Designing a nanobody against a GAF domain-containing protein

Our target is a GAF domain-containing protein from Phyllobacteriaceae, with this sequence: MQPEKIFAALGAFGTALAQGGAPDAPWTALQTLAQRIVGARLFTVMAIDLDANVASRLYTNMPDVYPVSGTKPISVTPWFEQVVLDKKMFVMNTIAEISQHFFDHELIASLGCGSCVNLPVIVKGRALGTMNMLNSEGYFTPEQLDLVQHLQVPAMAAFLAAGEAATP

Our binder is a nanobody, and it starts out like this: EVQLVESGGGVVQPGGSLRLSCAASGFTIYDYLMAWYRQAAGIERELIASIYGEGNANYVDSVKGRFTISRDNSENTMYLQMNSLRAEDTGLYYCARRKIYIGWYIYWGQGTLVTVSS

Structure prediction before any mutation:
């Protein structure tokens, strides 16, 4: 991807965040940016609250078939250790890999997804949650993963700017 | 302005029960992670129960099965039902409002004292 297209996309994201709006407007802006730079069939945001020991899906681009959720207890798994404790991106490029970590892998496959990137959002040394992009098998090549890195700072901004409202 | 007013604390014998209330104003409790914290003497505040959105309540192991967090959205009030109280449950109980995933901007109530003694 040409650098000037990345800069334009980041600029548009900044403009969208500055305008404000509905409590979920930062999530919509982040999804638009992620689609322009990386691409995702399924885009979600998960909150992680380490003090309350819960996780919750706060945003999805497919609300009818992959909705937002209430809170679920955090389980300490290899995924949790890598993403939350070690603060490292998690990458799966086959549905077989996804099935080893996500119990809803059959639903994910039914949406045409077989690859996933979970990007941890870290602020003040704490994992606030993840930005998640899913696509067809093998989509997250090294080239695509390099593009995902441009979303780190935008994701931090969206998490800090997002409104206070819980899911209806 | 944001206000949280706790009530219902008191002195109770081991095995007894208390119901704490947190009346909230200036915001809608449904929109936030609402929580009860407990502070024993000389110890940092500990989150013991929380509730957010349509999700289930969450509890630390030491109170699970004995304490129940609930809320009445029409009265904008959160509750903590405490059963089978033990001496180690003695402390200040705080109602708190926080944004889910942000642990450094917490609105606190004044606290209500619970003393469990024979």
């Amino acid at each position: 991807m040409q650098p000037e297209k990345i800069f334009a996309a980041l600029g548009a994201f900044g403009t969208a965040l500055a305008q404000g709006g509905a409590p979920d407007a930062p999530w919509t802006a982040l999804q638009t940016l992620a689609q322009r730079i990386v691409g995702a069939r399924l885009f979600t945001v998960m909150a992680i609250d380490l003090d309350a020991n819960v996780a919750s899906r706060l945003y999805t681009n497919m609300p009818d078939v992959y909705p937002v959720s209430g809170t679920k207890p955090i389980s300490v798994t290899p995924w949790f250790e890598q993403v939350v404790l070690d603060k490292k991106m998690f990458v799966m490029n086959t549905i077989a890999e996804i099935s080893q970590h996500f119990f809803d892998h059959e639903l994910i496959a039914s949406l045409g997804c077989g690859s996933c990137v979970n990007l941890p959002v870290i602020v003040k040394g704490r994992a606030l949650g993840t930005m998640n992009m899913l696509n067809s098998e093998g989509y997250f090549t090294p080239e695509q993963l390099d593009l995902v890195q441009h979303l780190q700072v935008p994701a931090m901004a969206a998490f800090l700017a997002a409104g206070e409202a819980a899911t209806p | 302005e944001v206000q949280l007013v706790e009530s219902g604390g008191g002195v109770v014998q081991p095995g007894g029960s208390l119901r704490l209330s947190c009346a909230a104003s200036g915001f809608t409790i449904y929109d936030y992670l609402m929580a009860w914290y407990r502070q024993a003497a000389g110890i940092e505040r500990e989150l013991i129960a929380s509730i957010y959105g349509e999700g289930n309540a969450n509890y630390v192991d030491s109170v699970k099965g004995r304490f129940t967090i609930s809320r009445d959205n029409s009265e904008n009030t959160m509750y903590l039902q405490m059963n089978s109280l033990r001496a180690e449950d003695t402390g200040l109980y705080y109602c708190a409002r926080r944004k889910i995933y942000i642990g450094w901007y917490i609105y606190w109530g004044q606290g209500t004292l619970v003393t469990v003694s024979s």

The site takes in the target's strands and loop from A47 to L58, including the acidic D49 and D51, along with T71, the stretch from V123 to L128, and the helix and tail around E164. At the outset, the binder's CDR3 loop sets R98 against the two aspartates, with I100, Y101 and W104 lying on the strands. Numbering runs sequentially along each chain, without an antibody scheme. Every structure and every effect on binding here comes from a computer prediction, and nothing is measured. Each mutant is built on, and compared with, the best design so far, which I'll call the working design.

We begin with K99Y and Y101R, and predicted affinity falls sharply. The binder's K99 had hydrogen-bonded to the backbone of target A162, while Y101 lay against target A47, L58, L128 and F159. The mutant cannot be placed reliably. A charged arginine plausibly suits that greasy patch poorly, though either mutation could be responsible.

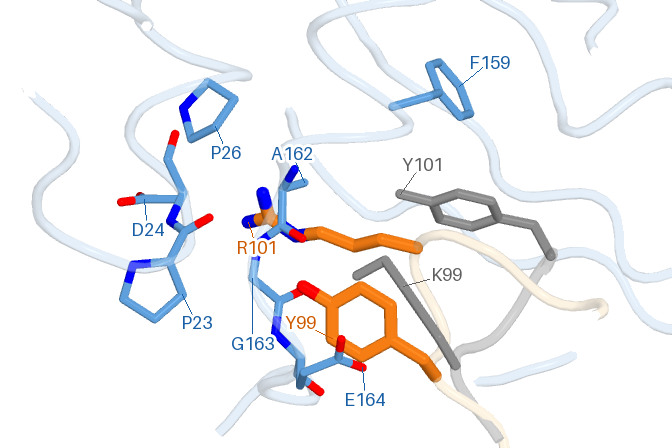
Y101R and K99Y are laid onto the earlier pose near target F159 and A162, with old side chains gray, new ones orange and target residues blue. Only one of the repeated predictions is pictured each time, with dashes for its possible hydrogen bonds; the text follows the consensus of the predictions, so the two can differ.

Next come L33G, G55I and Y101V, and predicted binding is weaker. Binder positions 33 and 55 had only grazed the target, so suspicion falls on trading the large ring at 101 for a short valine. With no dependable pose, that remains a guess.

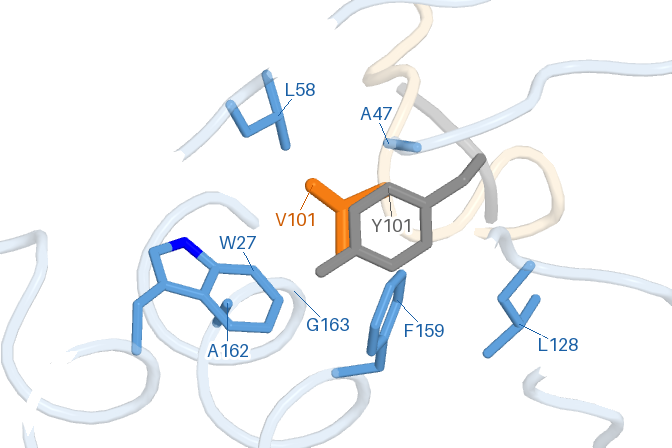
Y101V is shown with target A47, L58, L128 and F159.

G103P, on its own, is computed to be favorable. The glycine hardly reached target D51, whereas the proline rests on target R126. Elsewhere, binder L47 meets target D51, binder N58 moves from target V54 to A52 and N53, and a backbone hydrogen bond to target T71 is lost. Proline may help both by adding surface and by stiffening CDR3. We carry it forward.

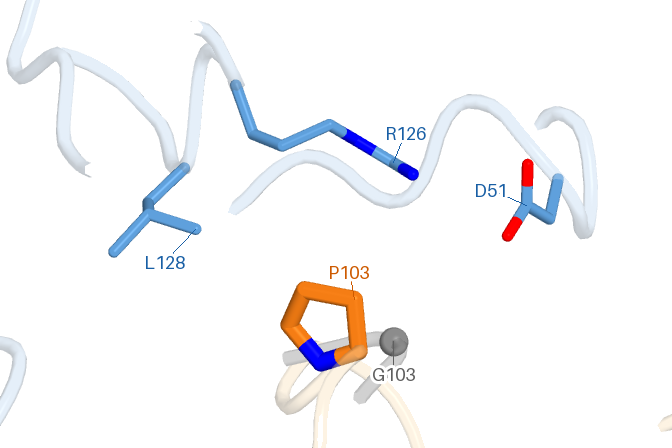
G103P is shown beside target D51, R126 and L128.

Now take Y32F, I100L and Y101F together. Predicted affinity rises. Binder residue 32 has no stable contact just before or after, and residue 100 stays on target D49 and V54. The visible change is at 101: as the pose shifts, the ring leaves target L58 and settles among A47, I48, D49, V54, A55, S56 and T71, and the backbone hydrogen bond to target D49 survives. Shedding the hydroxyl may allow that snug fit, but the credit belongs to the set, and all three enter the working design.

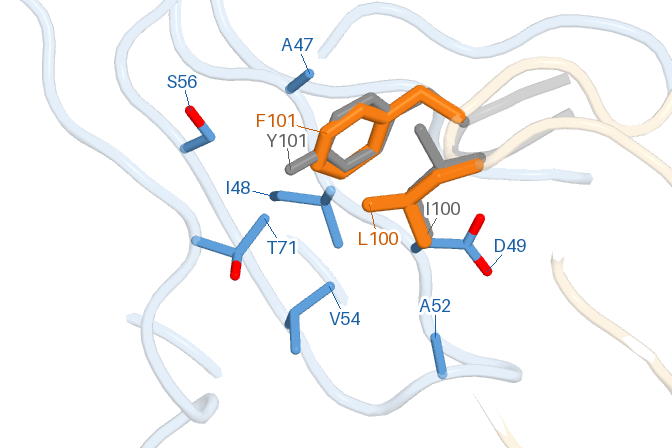
Y101F and I100L appear among target A47, D49, V54, S56 and T71.

With I102V, predicted binding is essentially unchanged. Either side chain sits on target G163, so the extra carbon of isoleucine seems dispensable, although binder Y105 slips off target T167. The working design keeps I102.

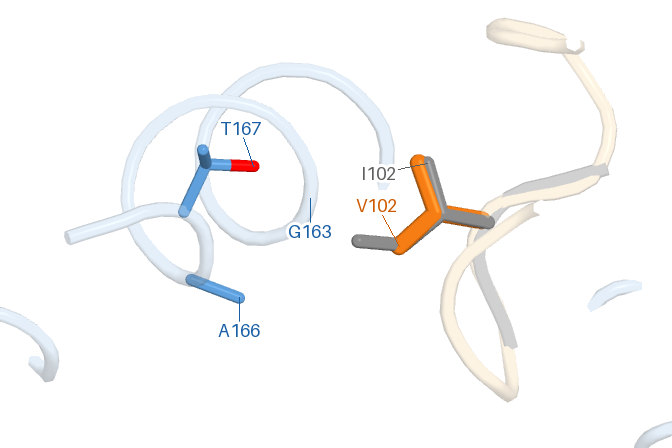
I102V is shown with target G163, A166 and T167.

The mutant carrying T28P, P103R and W104R is expected to be a much weaker binder. Residue 28 makes no lasting contact either way. The new R103 and R104 form salt bridges with target D51 and E164, respectively. But R103 also sits near the positive target R126, and the tryptophan's packing on target L128, L160 and G163 disappears as the pose shifts. The new charge pairs apparently cannot pay for what is lost.

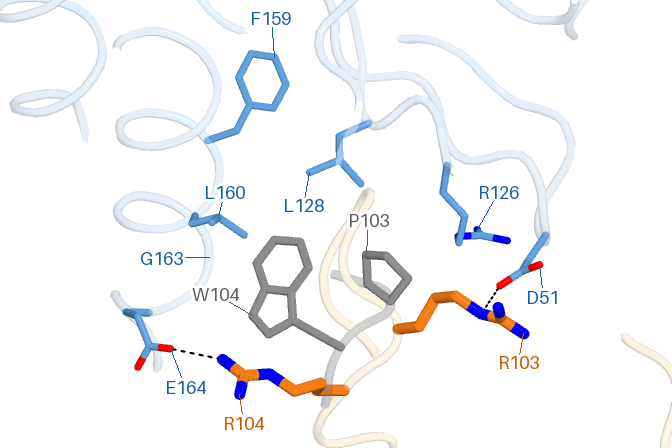
W104R and P103R appear with target D51, R126, L128, L160 and E164.

S50A removes a single hydroxyl, and predicted affinity falls. This CDR2 serine had hydrogen-bonded to the backbone of target D51, while alanine merely leans on target A52. The binder shifts, and its F101 loses touch with target I48, D49 and V54. I infer that this small polar link helps keep the ring seated, and S50 stays.

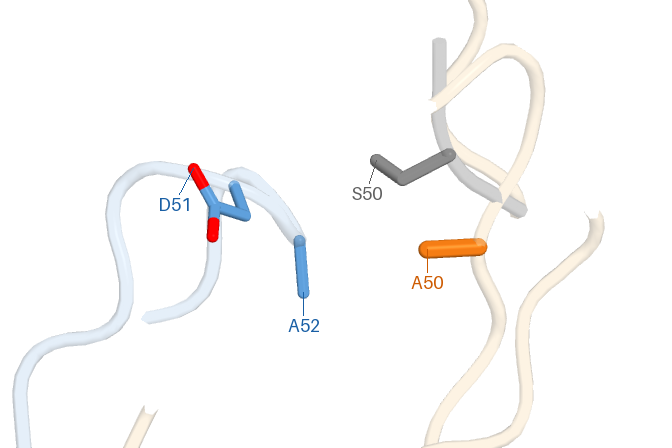
S50A is shown next to target D51 and A52.

Combining R98K, F101Y and Y105K is computed to be strongly unfavorable. The binder's R98 had bridged target D49 and D51, but lysine reaches only D49. In the altered pose, the ring at 101, its hydroxyl restored, moves toward target L58, F159, A162 and G163. Binder K105 gains a salt bridge to target E164 but gives up the tyrosine's packing. Any of these changes could contribute.

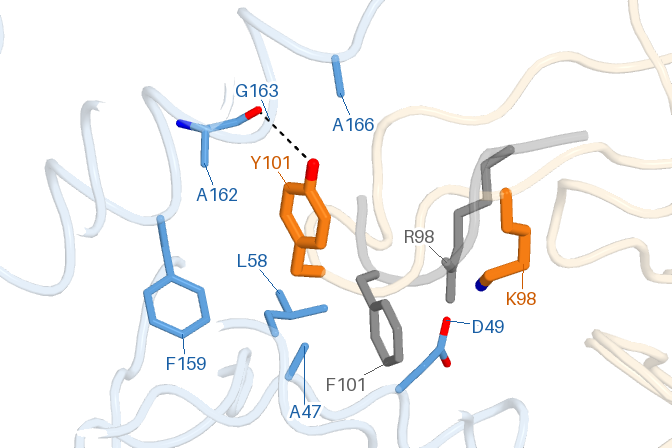
F101Y and R98K appear with target A47, D49, L58 and F159.

I102V returns, paired with W104F, and predicted binding is stronger. The valine still rests on target G163. The phenylalanine keeps target L128 and L160, lets go of G163, and picks up V123, K124 and R126. Since I102V alone made no real difference, W104F probably drives the gain, perhaps because the smaller ring fits better between strand and helix. Both mutations are kept.

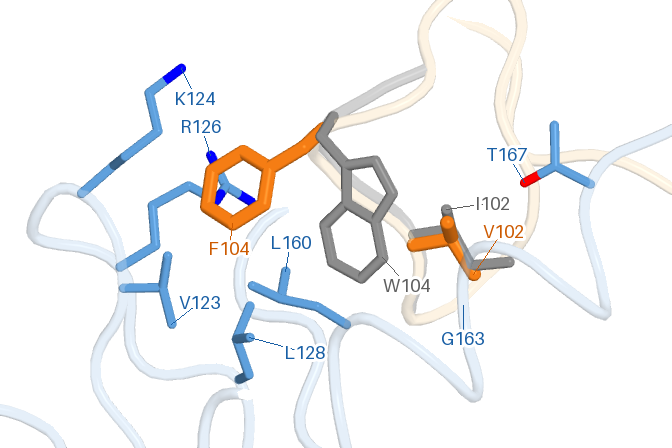
W104F and I102V are shown with target V123, R126, L128, L160 and G163.

With L33S, L100R, F101L and P103W, predicted affinity falls steeply. These binder positions had all supplied nonpolar packing: L33 on target A52, L100 on target D49 and V54, F101 across the strands, and P103 on target R126 and L128. No trustworthy pose emerges, so we can't tell which loss matters most.

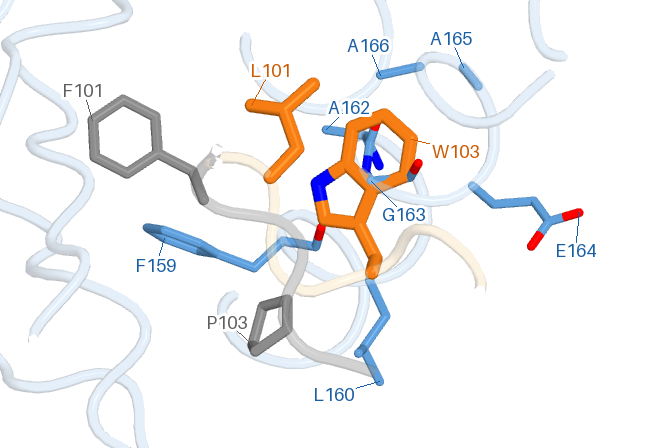
F101L and P103W are overlaid on the earlier pose, with target F159, L160, G163 and E164.

L33V, Y52F, V102Q and F104V together give far weaker predicted binding. The binder's F104 had reached from target V123 across to L160, and valine is probably too short to do that. Glutamine also brings a polar group to the position facing target G163. Both readings are tentative, because the mutant's placement is uncertain.

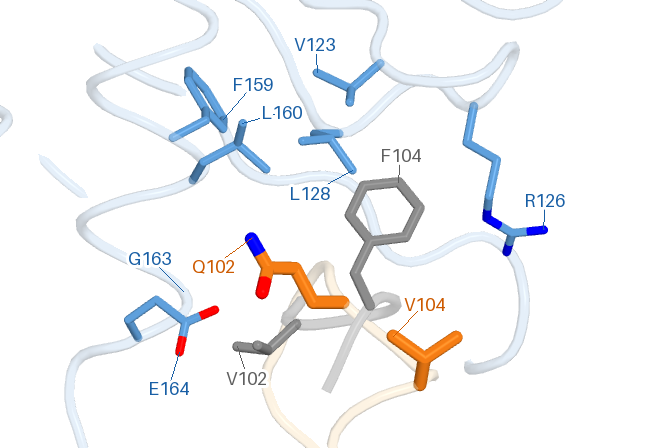
F104V and V102Q appear near target V123, L128, L160 and G163.

The set Y52M, R98K, V102T and F104M is computed to be highly unfavorable. It replaces both the arginine that spans target D49 and D51 and the ring that covers target L128 and L160. Lysine keeps the charge and methionine stays greasy, so shape may matter at these positions, but we have no reliable structure to check.

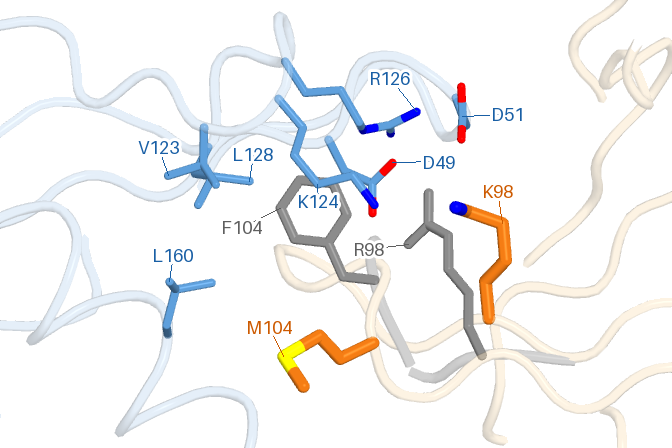
F104M and R98K are laid onto the earlier pose beside target D49, D51, L128 and L160.

Now consider F32Y, Y52T, A57T and Y105R. This mutant is expected to be a stronger binder. At binder position 105, a hydrogen bond to target E164 becomes a salt bridge, and packing on target T167 persists. The restored Y32 touches target P168, while binder T52 and T57 make little or no contact. Binder E54 also gains a hydrogen bond to target T71, although hydrogen bonds to the backbone of target A52 and A166 go. The charge pair is an appealing explanation, but it isn't tested alone. All four mutations join the working design.

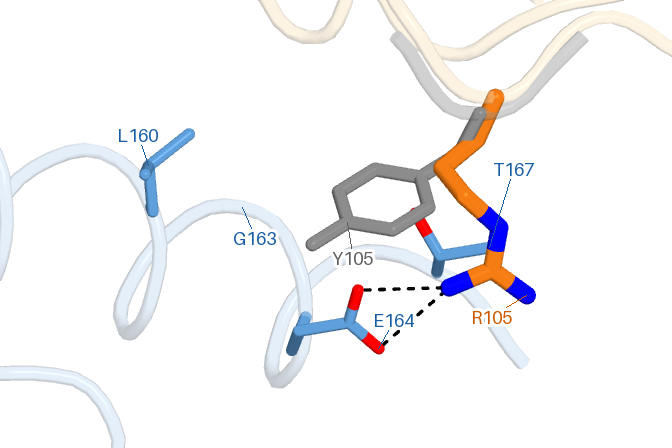
Y105R is shown with target L160, G163, E164 and T167.

After R98W and R105L, predicted binding is much weaker. The binder's R98 had paired with target D49 and D51, and its R105 with target E164. Neither replacement can form a salt bridge, and the mutant finds no convincing pose. Leaving those acids without their partners is the likely cost.

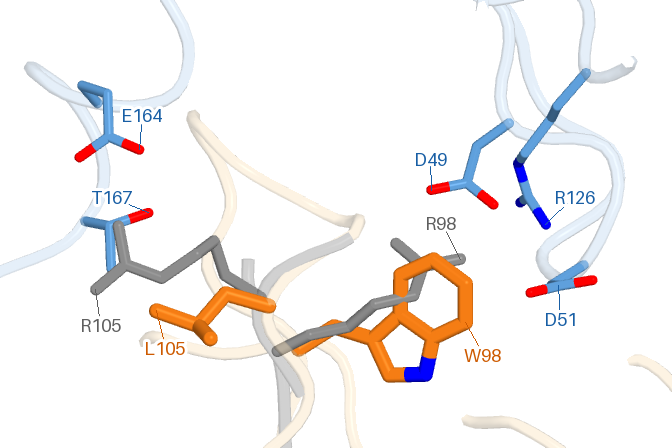
R105L and R98W appear with target D49, D51, R126 and E164.

With K99V, L100V and R105Y, predicted affinity falls a long way. Binder residue 99 still touches target A166, but the shorter V100 trades target D49 and V54 for A47, and binder F101 loses target T71. Y105 lies against target G163, E164 and T167 without the salt bridge. Earlier working designs carried that tyrosine, so the valines may share the blame; these modest contact changes don't fully explain so large a drop.

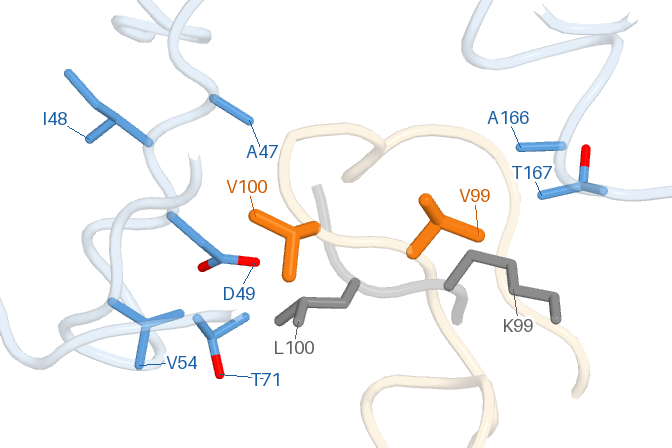
L100V and K99V are shown with target A47, D49, V54 and A166.

The best design overall is therefore the one that took up F32Y, Y52T, A57T and Y105R. Relative to the start it carries Y52T, A57T, I100L, Y101F, I102V, G103P, W104F and Y105R, with position 32 back to tyrosine. Its interface is modelled with confidence, and its predicted binding is far stronger than the starting nanobody's.

Here is its sequence: EVQLVESGGGVVQPGGSLRLSCAASGFTIYDYLMAWYRQAAGIERELIASITGEGNTNYVDSVKGRFTISRDNSENTMYLQMNSLRAEDTGLYYCARRKLFVPFRIYWGQGTLVTVSS

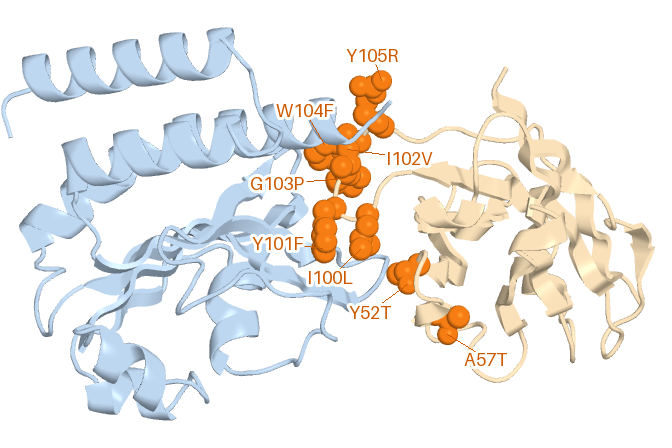
The whole final complex is shown with the target pale blue, the binder pale orange and the side chains that differ from the start as orange spheres.

So what does this target want? The predictions favor a CDR3 with a nonpolar middle and an arginine on either side: binder R98 for target D49 and D51, and binder R105 for target E164. Between them, they favor leucine at 100 against target V54, phenylalanine at 101 on the strands around target A47, valine or isoleucine at 102 over target G163, proline at 103 beside target R126, and phenylalanine at 104 against target V123, L128 and L160. In CDR2, they favor keeping the S50 hydroxyl for the backbone of target D51.

They argue against putting charge into that nonpolar middle, swapping either ring for an aliphatic side chain, or replacing R98, even with lysine. Those warnings come from mutants with several changes at once, so they are less certain for any one position. And a new salt bridge is no guarantee of higher predicted affinity, especially when it comes at the price of existing packing.